Client: My target is the ferritin-like diiron domain of Drosophila melanogaster ferritin light chain: FAGIDHIEPEIQSYINANLAKSYDYLLLATHFNSYQKNRPGFQKLYQGLSDRSFEDSIALIKQVTRRGGIVDFNTRHESSGSVSTKRGTLEVDELHSLALALDTEKQLATGATHVHSRATHATDAERDPELAHYFEENFLGKQAESVRKLSGYANDLAKLM

My starting minibinder has 63 residues: NDAVKLKIEALEYWLKRLRRWLKDVEESEEKDEDLIKFIRAQIEGKEKQLEEYQRELAEREAQ

Predicted starting complex, target first:
Amino acid sequence: FAGIDHIEPEIQSYINANLAKSYDYLLLATHFNSYQKNRPGFQKLYQGLSDRSFEDSIALIKQVTRRGGIVDFNTRHESSGSVSTKRGTLEVDELHSLALALDTEKQLATGATHVHSRATHATDAERDPELAHYFEENFLGKQAESVRKLSGYANDLAKLM
Amino acid sequence: NDAVKLKIEALEYWLKRLRRWLKDVEESEEKDEDLIKFIRAQIEGKEKQLEEYQRELAEREAQ
């Protein structure tokens, strides 16, 4: 019967995105934890996003392997994405970091929607109701909430500046 | 601040996460060998990156 193999490329892409973004958020958290930044609220925000994305990656891998799917264990690893080392430079870093995080969470939300769409709208051989339910329960709402919260933070910070 | 020091700190934290995850998987009853191999590959890659940044920092401080 239909299994997770049919949507594996979308799942693999989403897992990889979560791992990569978790590392990017860790870099941001480390930056705002430095003695040059005096923003423990930003450090906690990005540490939380990093922790969440890492835990989500683990949970997704478990879902795939528990159901007999294959996660790509090819070790072709790229450096973390564009949320890069430039964070060491200027006072506008707080607002710019929120814009980068917002873009990141929008990408993760779009990725979750793509996985859900494939799981829901595929042919009988490719459909995966269990995975669709899993994404509904664990990703779609959380990603939308993260986008809303980061948008609010960015708007609030822009008003103060 | 110093981008190299930032990356070293982040890599050390990341490796701590990976080693904890590996321990959890190795101690589980299921012992998913493919997942263990994946996590070990991640650790090896990040250890190499850490060594490269540590060498870069040491060279700069020797000047």

Where does it sit?

Consultant: On a mostly helical surface. Binder helix 1 lays Trp14 and Trp21 along a hydrophobic stretch including target Leu19, Leu26, Phe54 and Ile61, while its Arg17 reaches a polar patch. Helix 2 brings binder Phe38 against target Leu19 and Phe73. All structures and effects on binding here are computed, not measured.

Client: What does Asp2Gln + Ala10Ser + Ala41Arg do?

Consultant: Predicted affinity rises slightly, making this the best design so far. In helix 1, Ser10 trades alanine's contact with target Leu27 for a hydrogen bond to target Thr30, while Gln2 only grazes the surface. In helix 2, the longer Arg41 reaches the backbone of target Phe73. Either new hydrogen bond could contribute.

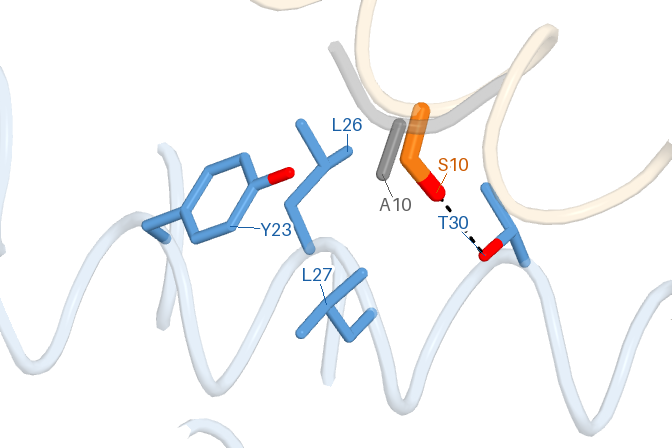
Ala10Ser, old side chain gray and new orange, with target Leu26, Leu27 and Thr30 in blue. Only one of the repeated predictions is pictured each time, with dashes for its possible hydrogen bonds; the text follows the consensus of the predictions, so the two can differ.

Client: And Leu11Met + Arg17His + Leu35Ile?

Consultant: Predicted affinity falls sharply, and the binder cannot be placed reliably. Its Arg17 normally hydrogen-bonds to target Ser22 and Ser50 and forms a salt bridge with target Asp51. Shorter, mostly uncharged histidine probably cannot do the same, though the other replacements may share the blame.

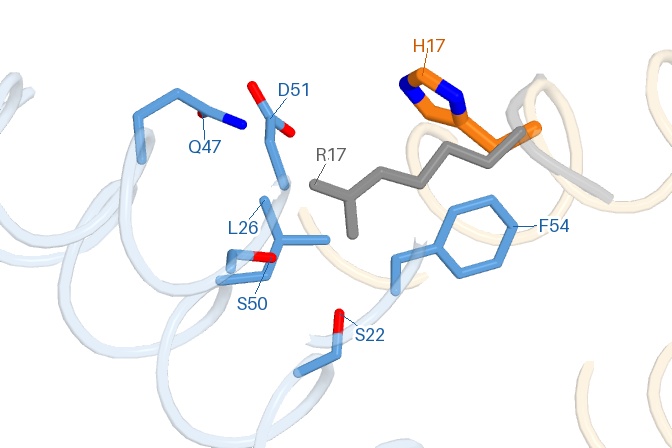
Arg17His with target Ser22, Ser50, Asp51 and Phe54.

Client: What about Lys7Leu + Phe38Leu + Arg41Gly?

Consultant: This step is computed to be unfavorable and is dropped. The smaller Leu38 keeps target Phe73 but loses target Leu19, and Leu7 makes little contact. Gly41 gives up arginine's hydrogen bond and may also loosen helix 2, since glycine supports helices poorly.

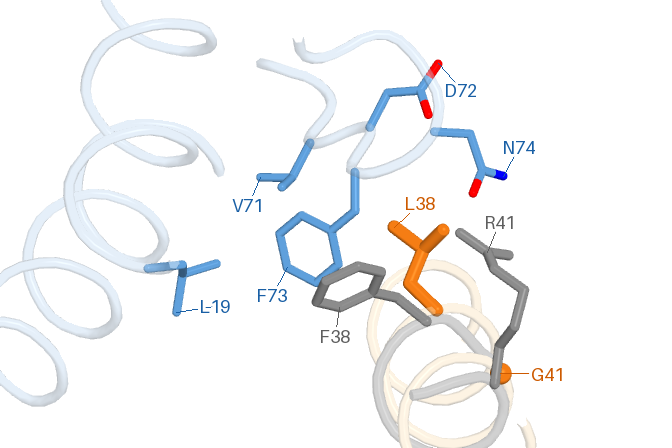
Phe38Leu + Arg41Gly near target Leu19 and Phe73.

Client: How does Ser10Ala + Trp14Tyr + Lys16Arg fare?

Consultant: It is predicted to be deleterious. Ala10 cannot hydrogen-bond to target Thr30. Tyr14 bonds to target Ser22 and the Leu19 backbone, while binder Arg17 loses its own bond to that serine. Neither lysine nor arginine at binder position 16 steadily touches the target, and no single cause stands out.

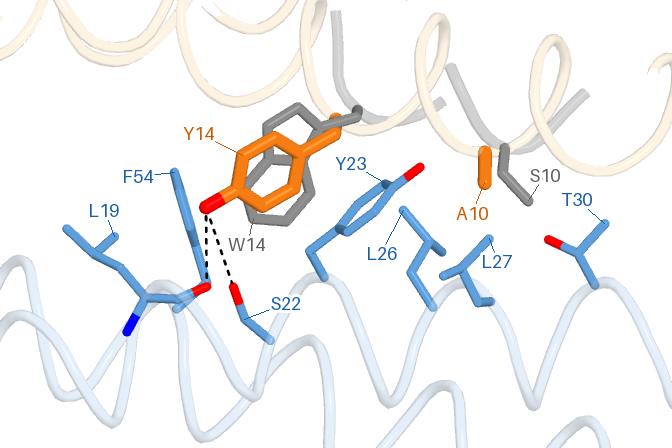
Ser10Ala + Trp14Tyr with target Leu19, Ser22 and Thr30.

Client: And Arg17Ile + Phe38Gln + Arg41Tyr?

Consultant: It is computed to be highly unfavorable, leaving no trustworthy arrangement to inspect. Presumably Ile17 forfeits arginine's polar bonds, while Gln38 puts a polar group against hydrophobic target Leu19 and Phe73.

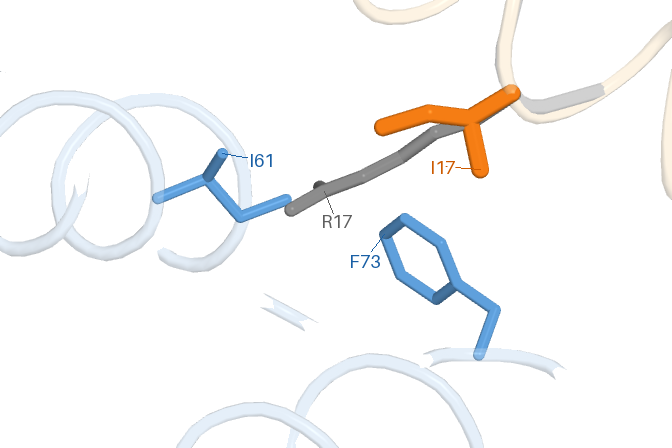
Arg17Ile, with the old binder overlaid on the new pose, near target Ile61 and Phe73.

Client: What comes of Ser10Ala + Tyr13Arg + Trp14Tyr?

Consultant: It is predicted to be neutral, so it isn't kept. Tyr14 again takes over target Ser22 from binder Arg17. Arg13 preserves tyrosine's contacts with target Leu26 and Gln47 and adds a hydrogen bond to target Thr30, perhaps offsetting the one lost with Ser10.

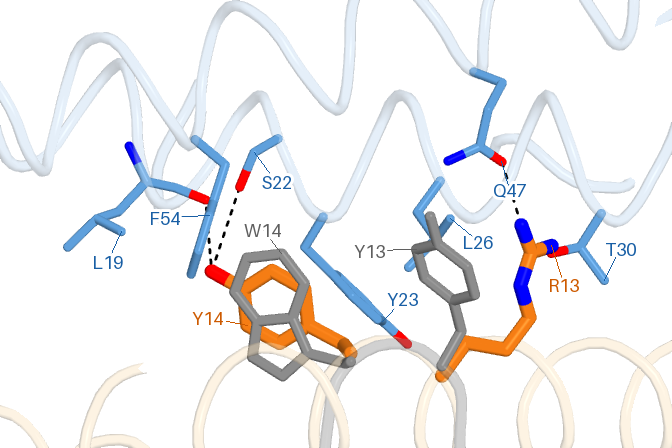
Tyr13Arg + Trp14Tyr with target Ser22, Thr30 and Gln47.

Client: And Ser10Ala + Trp14Phe?

Consultant: Predicted affinity holds level. Phe14 touches the same target residues as tryptophan, suggesting that a smaller aromatic ring suffices. Binder Arg17 loses its salt bridge here, so that interaction alone may not be essential.

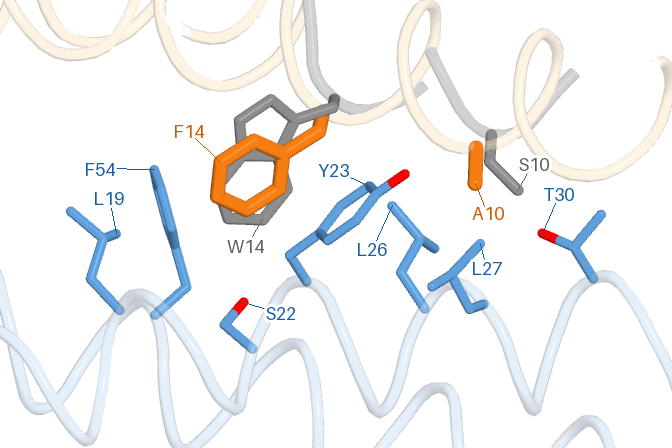
Ser10Ala + Trp14Phe with target Tyr23, Leu27 and Phe54.

Client: What about Gln2Glu + Tyr13Arg + Leu35Thr?

Consultant: The computed effect is neutral, and nothing carries forward. Glu2 and Arg13 add hydrogen bonds to target Gln36 and Thr30, respectively. However, Thr35 loses most of leucine's packing against target Ile61 and Phe73, and binder Arg41 loses its bond to the target backbone. Gains and losses may cancel.

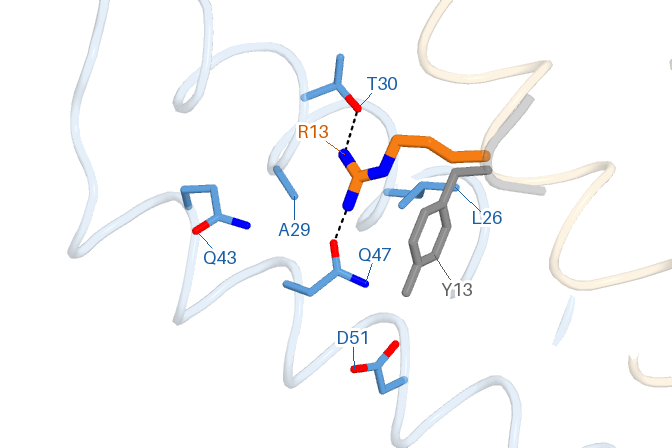
Tyr13Arg with target Leu26, Thr30 and Gln47.

Client: And Ser10Trp + Arg17Tyr + Trp21Ala?

Consultant: This is predicted to be severely deleterious, with the binder's position left uncertain. Trp10 may crowd a tight spot, Tyr17 lacks arginine's charge, and Ala21 is probably too small to cover target Phe54, Ile58 and Ile61 as tryptophan does.

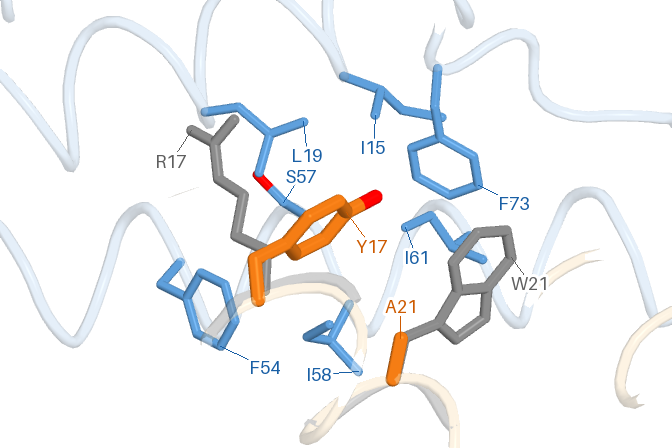
Arg17Tyr + Trp21Ala, with the old binder overlaid on the new pose, near target Phe54, Ile58 and Ile61.

Client: What does Ser10His + Arg17Asn do?

Consultant: Predicted affinity falls steeply, and no dependable complex emerges. Asparagine is polar but probably too short to span target Ser22, Ser50 and Asp51. Histidine may also fit poorly in serine's place beside target Thr30.

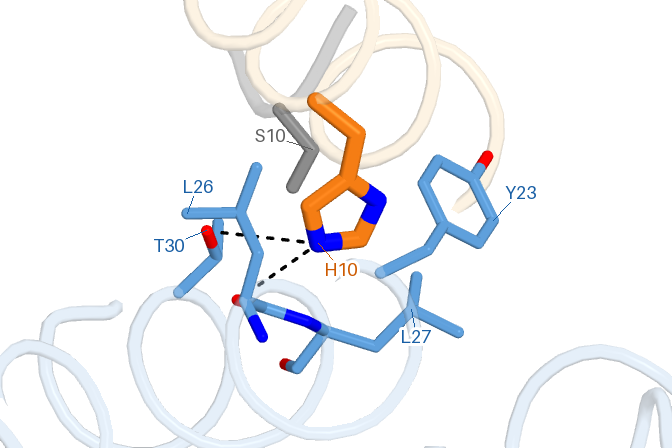
Ser10His with target Tyr23, Leu26, Leu27 and Thr30.

Client: And Leu6Thr alone?

Consultant: Predicted affinity rises, giving a new best design so far. Near the start of helix 1, leucine leans on target loop residue Ser34, whereas threonine settles against target Thr30, His31 and Leu90. The credit belongs to this replacement, probably because a compact, partly polar side chain suits that partly polar patch.

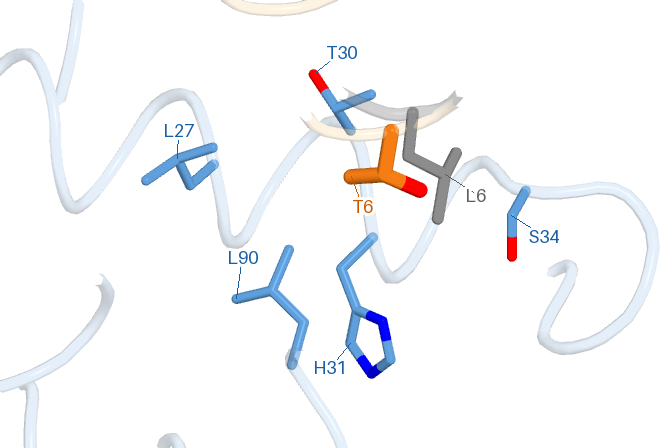
Leu6Thr with target Thr30, His31, Ser34 and Leu90.

Client: How about Tyr13Arg + Asp34Ser + Lys37Arg?

Consultant: It is predicted to be neutral and is set aside. Arg13 adds its bond to target Thr30, but binder Ser10 and Trp14 lose packing against target Leu26 and Leu19, respectively. In helix 2, Ser34 only brushes target Val71, and Arg37 has no lasting contact.

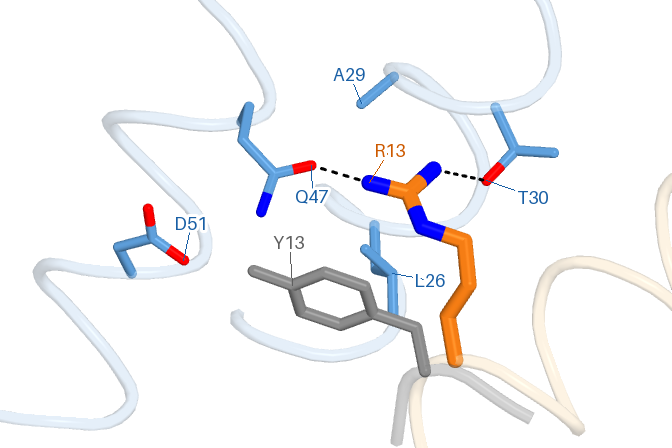
Tyr13Arg beside target Leu26, Thr30 and Gln47.

Client: And Phe38Leu alone?

Consultant: Predicted affinity barely moves, so phenylalanine stays. Leucine keeps target Phe73 and exchanges target Leu19 for Val71, suggesting that hydrophobicity matters more than a ring. The earlier loss with Phe38Leu may therefore involve its companion replacements.

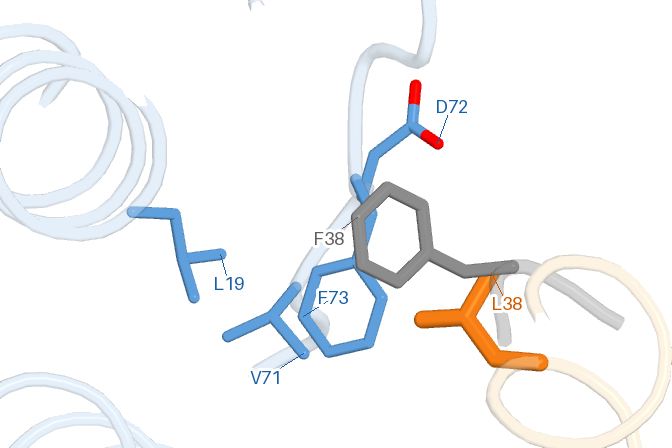
Phe38Leu with target Leu19, Val71 and Phe73.

Client: What about Tyr13Arg + Leu35Thr + Lys37Arg?

Consultant: It is computed to be slightly favorable, and all three carry forward. The contacts don't explain this well: Arg13 keeps target Leu26 but lacks tyrosine's bond to target Gln47, Thr35 packs less than leucine, and Arg37 finds no steady partner. Binder loop residue Asp32 does newly touch target Thr65.

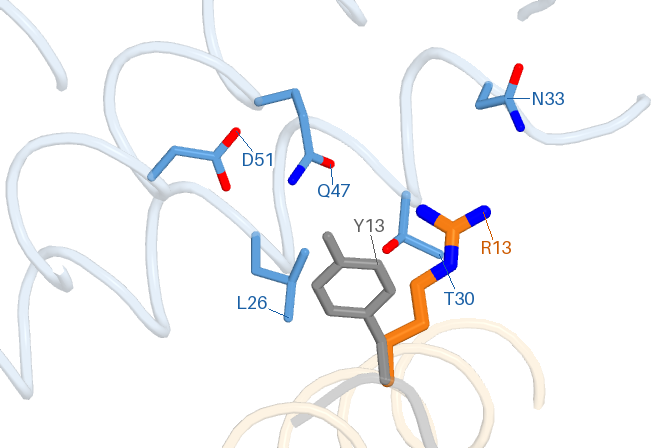
Tyr13Arg near target Leu26, Thr30 and Gln47.

Client: And Ser10Ala + Trp14Tyr + Lys46Tyr?

Consultant: This step is predicted to be neutral and isn't adopted. Tyr46 in helix 2 rests on target Tyr23, which lysine only skims, and Tyr14 makes its usual hydrogen bonds. Against that, binder positions 10 and 17 lose their bonds to target Thr30 and Ser22.

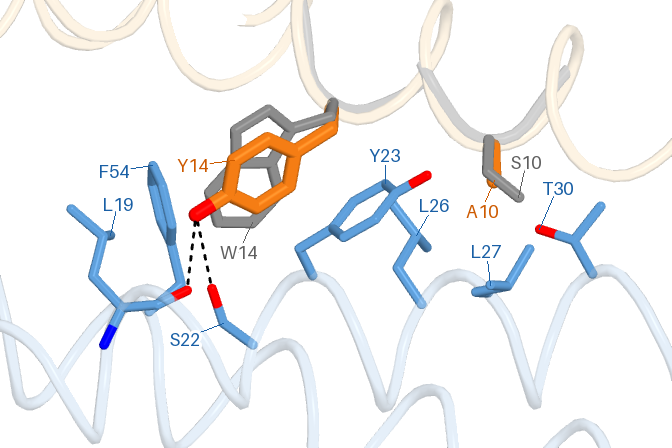
Ser10Ala + Trp14Tyr beside target Ser22, Tyr23 and Thr30.

Client: How does Leu11Val + Asp34Ser fare?

Consultant: It is predicted to be slightly beneficial and becomes the best design so far. Val11 keeps leucine's contact with target Tyr23. Where aspartate has no steady partner, Ser34 nestles against target loop residues Ile70 and Val71, hydrogen-bonding to the latter's backbone. That plausibly explains the gain, though neither replacement appears alone.

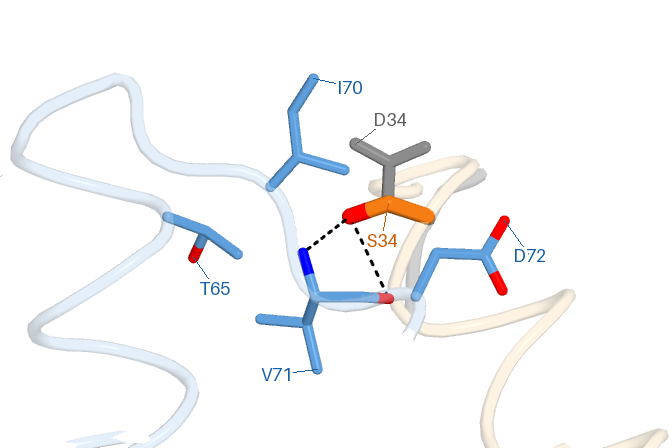
Asp34Ser with target Ile70, Val71 and Asp72.

Client: And Gln2His + Ser34His?

Consultant: Predicted affinity is about unchanged, so neither stays. His2 gains a hydrogen bond to target Gln36, while His34 keeps target Ile70 but loses target Val71, possibly an even trade.

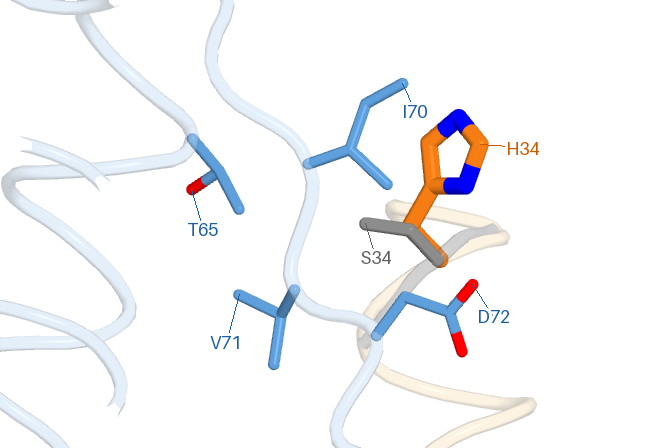
Ser34His with target Ile70 and Val71.

Client: What about Lys7Leu + Ser10Ala + Trp14Tyr?

Consultant: It is computed to be neutral and isn't kept. Leu7 packs against target Leu27 and Leu90 more fully than lysine does. Ala10 gives up the bond to target Thr30, and Tyr14 again replaces binder Arg17 as the partner of target Ser22.

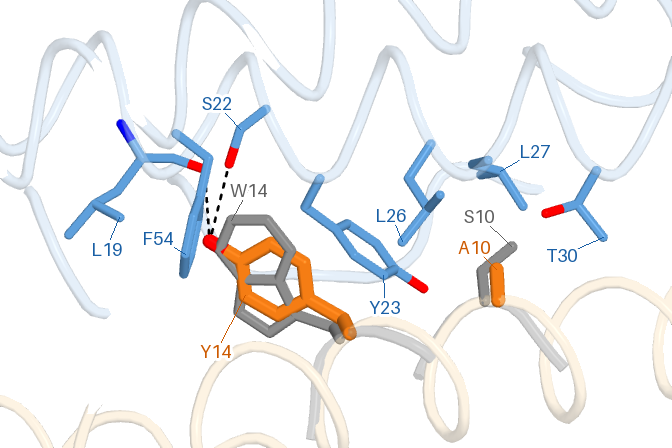
Ser10Ala + Trp14Tyr near target Ser22, Leu27 and Thr30.

Client: Which design ranks highest overall?

Consultant: The one carrying Asp2Gln + Leu6Thr + Ala10Ser + Leu11Val + Tyr13Arg + Asp34Ser + Leu35Thr + Lys37Arg + Ala41Arg. Its predicted affinity is far above the starting design's, and its interface is modelled with confidence.

Its sequence is: NQAVKTKIESVERWLKRLRRWLKDVEESEEKDESTIRFIRRQIEGKEKQLEEYQRELAEREAQ

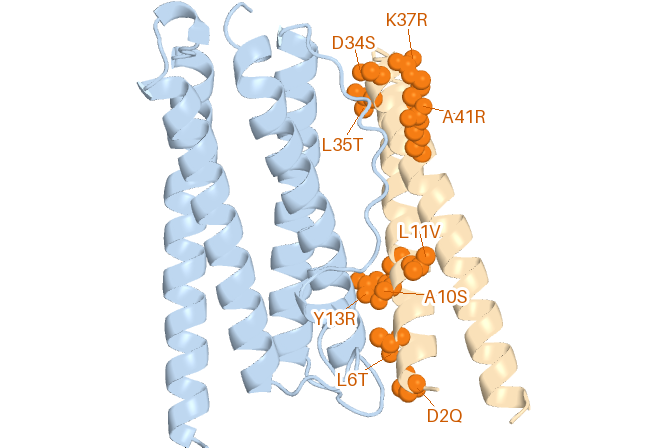
The whole final complex, target pale blue and binder pale orange, with side chains that differ from the start as orange spheres.

Client: So what does this target want from a binder?

Consultant: The predictions favor a hydrophobic center: an aromatic ring at binder position 14 against target Tyr23, Leu26 and Phe54, tryptophan at 21 over target Ile58 and Ile61, and phenylalanine or leucine at 38 against target Phe73. Alongside, they favor the long, positive Arg17 reaching target Ser22, Ser50 and Asp51.

Around that center, they favor small polar side chains: Thr6 by target His31, Ser10 by target Thr30 and Ser34 by target Val71. Only the benefit of Thr6 is isolated, and alanine is often tolerated at 10. Binder positions 2 and 13 accept some variety.

The main thing to avoid is replacing Arg17, which features in every steep predicted loss, although never alone. Bulk at binder position 10, alanine at 21, glutamine at 38 and glycine at 41 are also suspect, with the same caveat that each comes with other replacements.